# Design review: a minibinder against a DUF3617 family protein

The target is a DUF3617 family protein from Alphaproteobacteria, or possibly one domain of it.

Target sequence: MIAKNFALGAARLAVLALAVAGAPCPAAADGLQPGYWKITSTPEVNGAPAPPQEKMRCMSPAETADLGQTFSPQANTINATCERVEHALTPDSLTWRLACTGQVTMEVAGAFKFETPQRYVAEVRTQMTIVGQTVSSRVTIEGERVGECP

The site is a largely hydrophobic face of β-strands, bordered by loops and short helical stretches. The starting design, a 67-residue minibinder, meets it with helices 1 and 3.

Starting sequence: NSEKLRKKLLEILKKLLSFLGIDDPEKKKKIEKAFRDTDDEETLKEIFTEYFAEIIVDFVFNGIRNQ

A model of the two together, with the target as the first chain:
Amino acid sequence: MIAKNFALGAARLAVLALAVAGAPCPAAADGLQPGYWKITSTPEVNGAPAPPQEKMRCMSPAETADLGQTFSPQANTINATCERVEHALTPDSLTWRLACTGQVTMEVAGAFKFETPQRYVAEVRTQMTIVGQTVSSRVTIEGERVGECP
Amino acid sequence: NSEKLRKKLLEILKKLLSFLGIDDPEKKKKIEKAFRDTDDEETLKEIFTEYFAEIIVDFVFNGIRNQ
């Protein structure tokens, strides 16, 4: 009884080198893409709604490279003594708190979520005492990239 | 009654602008005119709410310059 042997054909070693010319991931540091952004702010003051505001902003590569600075208030721009009492940046979020004293007492806190390279949401809360009155505000913010800067 | 409210709300907005270092004479003039032209307390509160919100939004996003 003869065992049947199958002839092995020559193996073609065609290694297809898949050169994926991947576009570089356009994510800036901390995840927002530079460009032309539509920013919609929806404010409430002492619980009363105010009309939404839309603003357009050209965000540069430098601004998207440092989201912690770009989305934080500058303490030296206020005519008061202000301290940054909280600042926490993660790859997809930013929280900060600024406390100011002087003739006006003010506390402002921001919370940002960088959802995609083309979208963020935020909430900014303000509580202040001015001329013996307490005023509170909340601004809900949506940023969306709409294209290249004009 | 509405005169006391007008004066108080306007003073609050002026103090806010000064505190934030906002030097915008056209905005200040518009606010003063809007308050002066209004006798209704509910409308005064609406005007206050809208300008206060505008000032806060500008402070948060456009940077408040020392001017």

All structures and binding outcomes here are computational estimates, and none has been measured. Each variant is built on and compared with the template, the best design so far. Mutations are in the binder, and target residues are identified as such.

## 1. G21K+V57T

G21K+V57T is predicted to make the binder neither tighter nor looser than the template. In the loop after helix 1, K21 reaches target T77, I78 and N79 and hydrogen-bonds to the target's N76 backbone. On helix 3, the more polar T57 keeps target Q53 but loses S41 and V139. Gain and loss may cancel, and neither mutation is kept.

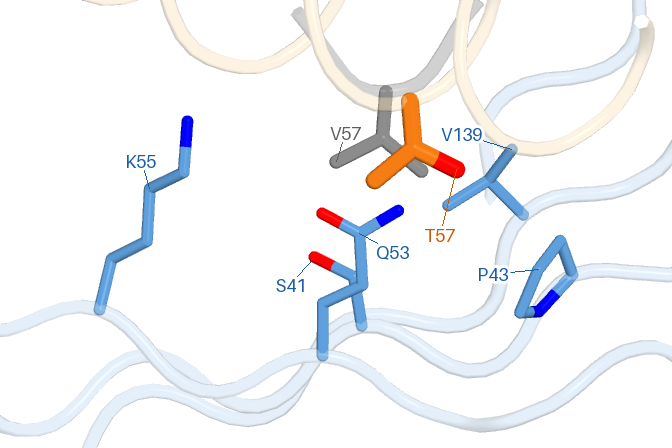
V57T near target S41, Q53 and V139, with the old side chain gray, the new one orange and target residues blue, as in all close-ups. Throughout, dashed lines are the polar contacts of just the one model drawn; the text counts only contacts that most of the models share.

## 2. T49L+I56T

The T49L+I56T mutant looks like a step backward in the model. L49 adds target A48 and A50 to the existing V45 contact, while position 56 only grazes target T126, S137 and V139 with either side chain. The contacts do not explain the decline, though threonine's weaker helix propensity could matter.

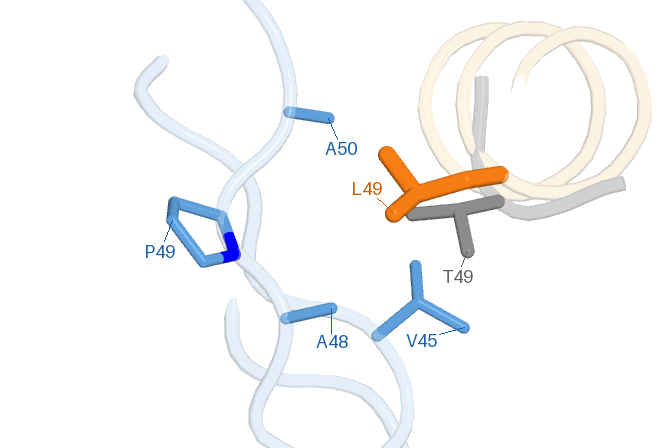
T49L beside target V45, A48 and A50.

## 3. F19W+G21L

What F19W+G21L is predicted to do is leave binding as it was. W19 keeps the phenylalanine's contacts with target I78, A80, V104 and M106 and adds a hydrogen bond to the N79 backbone, while L21 rests against target T77 to N79. However, binder S18 loses its bond to target N79, and L20 leaves target M106. The extra bulk seems merely to trade contacts, and the template stays.

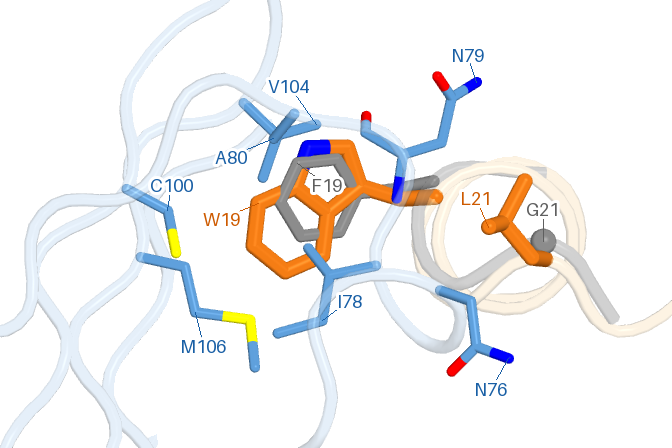
F19W+G21L among target I78, N79, V104 and M106.

## 4. F48I+E50D

The F48I+E50D variant is predicted to show weaker binding than the template. F48 brushes target V45 and V135, whereas I48 makes no lasting contact, and the shorter D50 gives up target P51. Helix 1 also loses contacts with target Q133 and N79. Both new residues are poorer helix formers, so the binder's own structure may suffer.

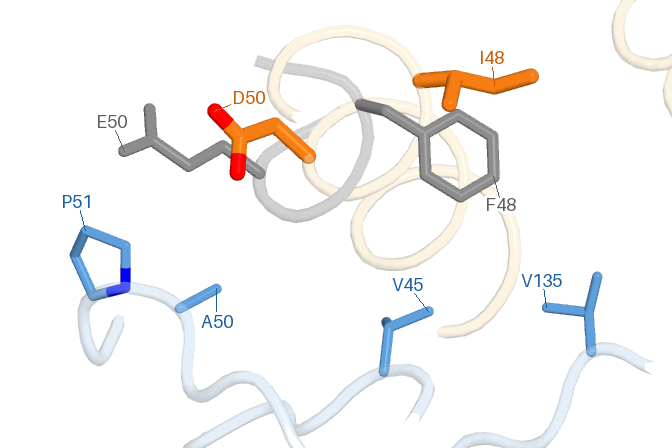
F48I+E50D near target V45, P51 and V135.

## 5. N62E+N66Q

The N62E+N66Q variant is expected to keep its affinity. Neither asparagine engages the target steadily. E62 only skims target Q74 and Q66 finds no partner, so these polar swaps appear to offer little and are dropped.

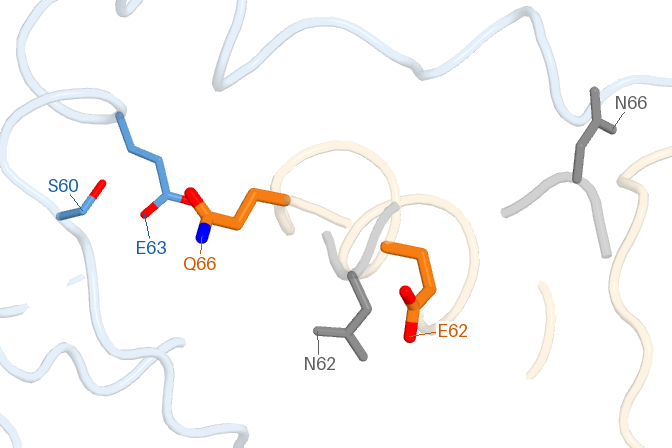
N62E+N66Q near target S60 and E63, with the old binder laid onto the new pose.

## 6. G63S+R65G

Engineered into the template, G63S+R65G tightens predicted binding. Both positions start without stable target contacts. Now S63, at the end of helix 3, packs against target P73, the G65 backbone hydrogen-bonds to target R57, and binder F61 also meets that arginine. Glycine may let the tail turn toward the target while removing a positive charge near its R57. The pair becomes the template.

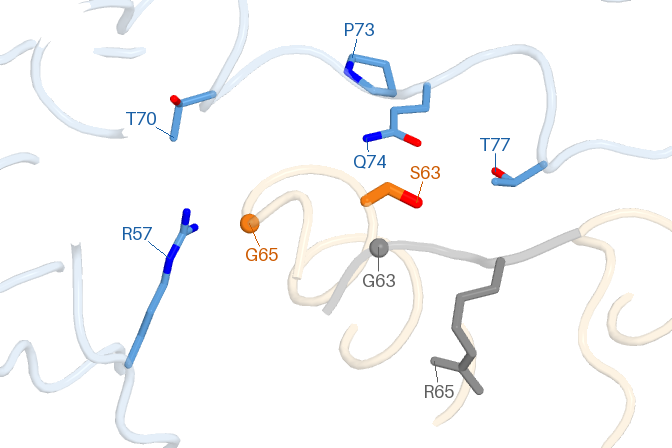
G63S+R65G by target R57, T70 and P73, with the old binder laid onto the new pose.

## 7. T49I

T49I is expected to leave the binder about as tight as the template. Isoleucine keeps target V45 and adds A48, and the binder's I64 backbone picks up target R57. More hydrophobic surface at this edge apparently buys little, so T49 stays.

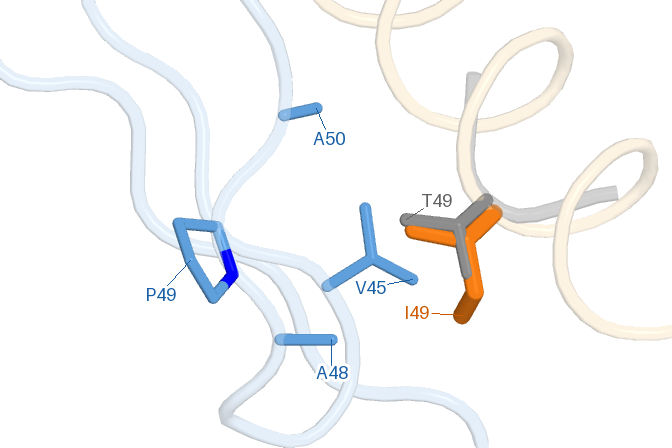
T49I beside target V45 and A48.

## 8. T49E+F52G

The T49E+F52G mutant looks like a large step backward in the predictions. F52 spans target V45, M128 and V135, but glycine retains only a glancing contact with V45. E49 also leaves target V45, touching A48 instead. Uncovering this hydrophobic patch and putting glycine in a helix probably cost the most, although the glutamate may contribute.

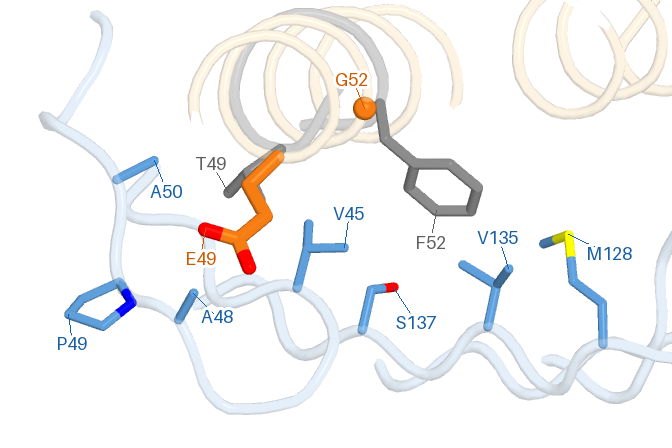
T49E+F52G facing target V45, M128 and V135.

## 9. F48L+V57P

F48L+V57P is predicted to reduce binding sharply. In the template, V57 sits on target S41, P43, Q53 and V139, and F48 lightly touches target V135. The variant has no reliable bound arrangement, so its contacts cannot be read. A proline distorting helix 3 is the likelier cause.

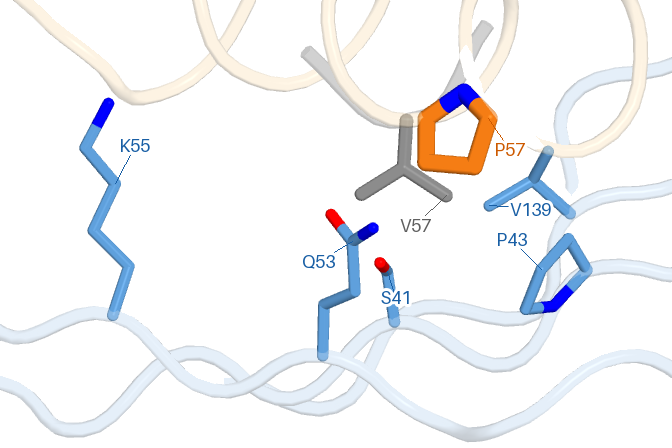
V57P with target S41, P43, Q53 and V139.

## 10. V57L+D58R

The V57L+D58R variant is expected to bind on par with the template. L57 holds target P43, Q53 and V139 but loses S41, and R58 abandons the aspartate's salt bridge to target K55. Elsewhere, binder S63 gains a hydrogen bond to target T77, while F61 leaves target R57. The salt bridge seems dispensable in this combination, but the template is unchanged.

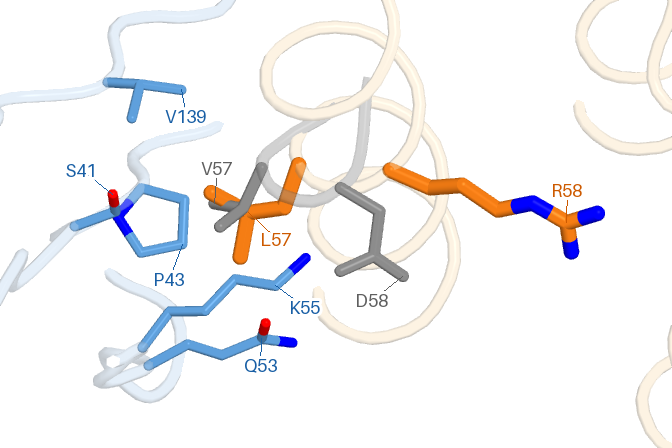
V57L+D58R near target P43, Q53, K55 and V139.

## 11. N66G

The N66G variant gains affinity in the model. Position 66 lies only loosely against target R57 and E63, before and after. The difference appears nearby, where the backbones of binder F61 and I64 both gain hydrogen bonds to target R57. Since glutamine brought no benefit in variant 5, glycine's flexibility plausibly helps the tail settle around the arginine. N66G joins the template.

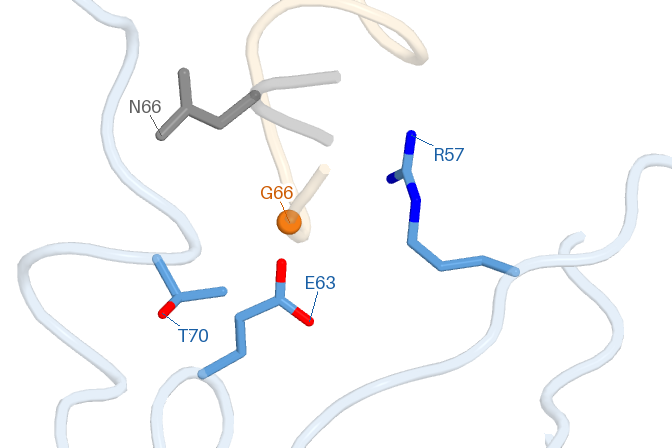
N66G near target R57, E63 and T70, with the old binder laid onto the new pose.

## 12. E54R+G65A

Introduced into the template, E54R+G65A loosens computed binding. Position 54 just brushes target Q53 either way. A65 keeps the bond to target R57 but loses the glycine's backbone pairing with target T70. Binder F61 detaches from target R57 and the D58 salt bridge disappears, despite new packing by V60 and F61. Alanine may restrict the turn, though the charge reversal could share responsibility.

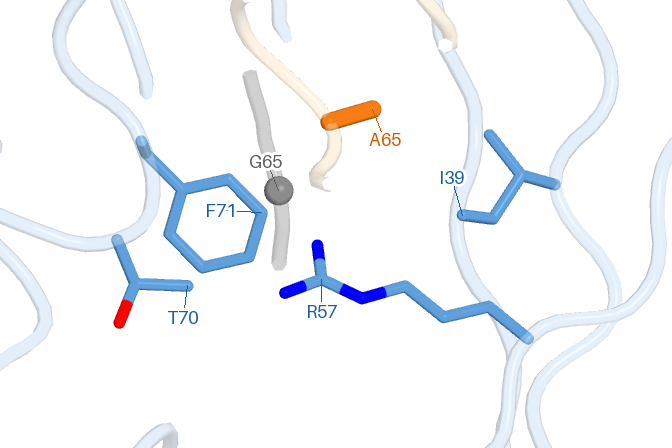
G65A near target R57, T70 and F71.

## 13. F19A

F19A is predicted to make the binder neither tighter nor looser. Alanine gives up target I78, A80, C100 and M106, keeping V104 and the backbone hydrogen bond to N79. That bond may matter more than the ring, but the contacts do not fully explain such tolerance. The template retains F19.

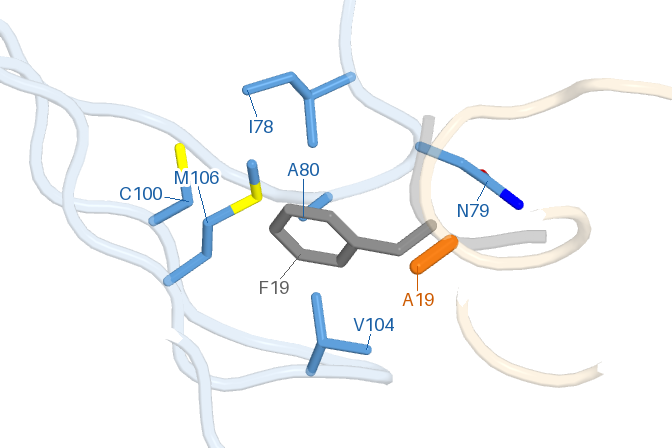
F19A among target I78, N79, V104 and M106.

## 14. S63G

The S63G mutant looks like a setback in the predictions. Serine only lightly touches target S72, P73, Q74 and T77, yet its removal costs contacts along the tail: binder I64 with target F112, G65 with target R57, and Q67 with target E63. This reversion suggests that S63 helps in its own right, probably by steadying the end of helix 3.

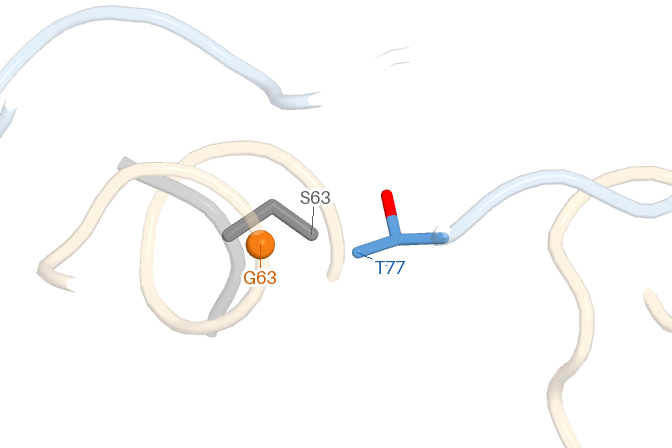
S63G beside target T77.

## 15. A53V+E54K

A53V+E54K is expected to reduce binding severely. V53 keeps target P43 and adds A50, while K54 loses the glutamate's faint contact with target Q53. Meanwhile, binder T49 comes off target V45 and A48, and V57 comes off target V139. A branched side chain in this close fit may lift the helix, though the lysine's effect is not separated.

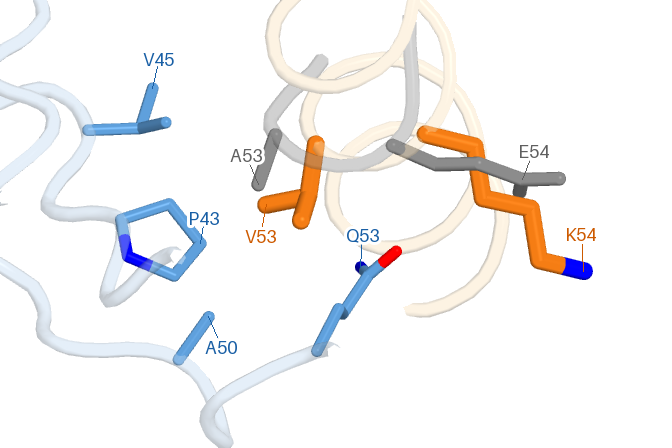
A53V+E54K near target P43, A50 and Q53.

## 16. E54P

The E54P variant is expected to show weaker binding than the template. Both residues merely graze target Q53, but with proline, binder T49 loses target A48 and F61 loses target R57. A new contact between F59 and target M106 does not compensate. Proline cannot donate a helical hydrogen bond, so the damage is probably to the shape of helix 3.

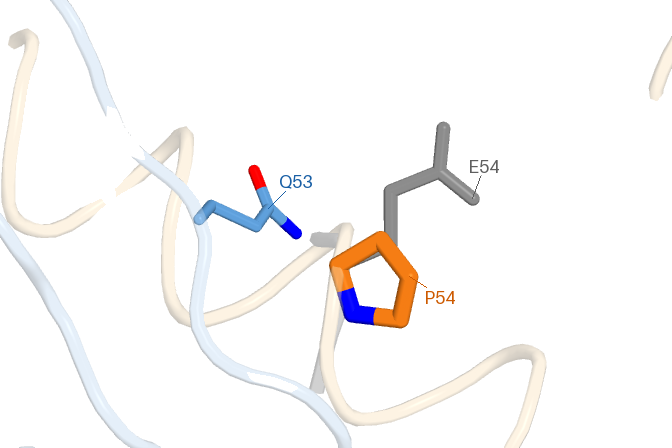
E54P beside target Q53.

## 17. K15L+F59W

The K15L+F59W variant is predicted to gain affinity. On helix 1, L15 keeps target I130 and adds V104, replacing a charge beside nonpolar residues. On helix 3, the larger ring of W59 keeps target I78 and extends to P73 and V108. Both changes plausibly improve hydrophobic packing, and neither is tested alone. Both enter the template.

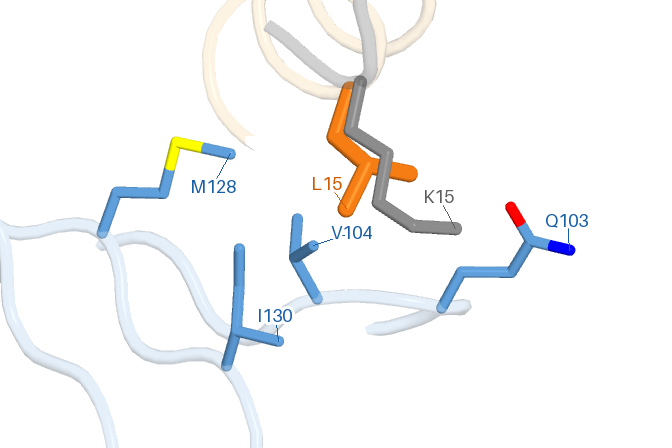
K15L near target V104, M128 and I130.

## 18. F19A+I64F

Built into the template, F19A+I64F loosens modelled binding. A19 touches only target M106 and this time loses the backbone bond to N79. F64 keeps target R57, F71, W96 and F112 but loses P73, and binder G66 and Q67 lose their bonds to target R57 and E63. F19A was neutral in an earlier template, which points to the larger F64 displacing the tail, but alanine may be less tolerable in this background.

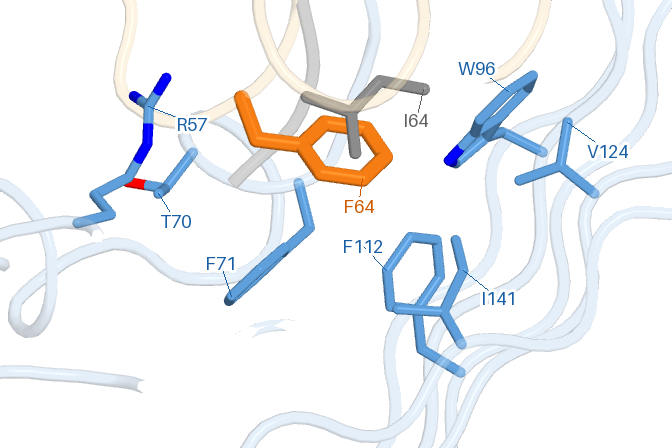
I64F among target R57, F71, W96 and F112.

## What the target wants

The best design is variant 17, carrying K15L+F59W+G63S+R65G+N66G. Its interface is confidently modelled, and it is predicted to bind far better than the starting design.

Final sequence: NSEKLRKKLLEILKLLLSFLGIDDPEKKKKIEKAFRDTDDEETLKEIFTEYFAEIIVDWVFNSIGGQ

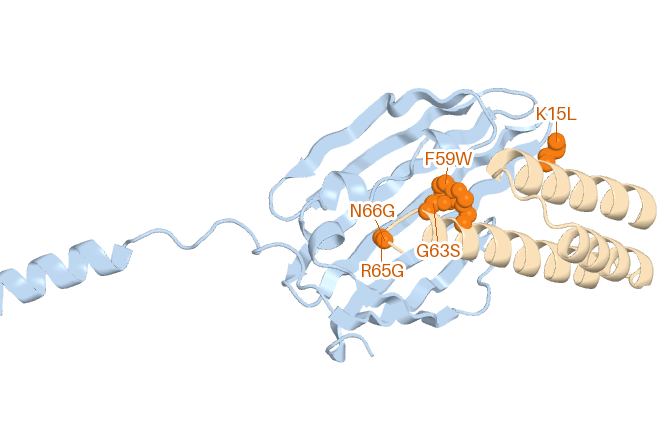
The final complex, with the target pale blue, the binder pale orange and side chains that differ from the start as orange spheres.

The predictions favor an intact helix 3 laying hydrophobic side chains across the strands: aromatic F52 over target V45, M128 and V135, small A53 against target P43, and valine at 57 near target V139. They also favor L15 together with W59, covering target V104 and I130 on one side and P73, I78 and V108 on the other. Position 19 accepts varied sizes in variants that preserve its backbone bond to target N79.

At the C-terminus, the favored arrangement is S63, then I64 tucked against target F71, W96 and F112, then glycines at 65 and 66. This presents backbone groups to target R57 and T70.

The models argue against proline in helix 3 and glycine at 63. With less certainty, since they come in pairs, they also disfavor stripping F52, enlarging 53, 64 or 65, and placing positive charge at 54. Extra bulk at 21 or 49 shows no predicted benefit.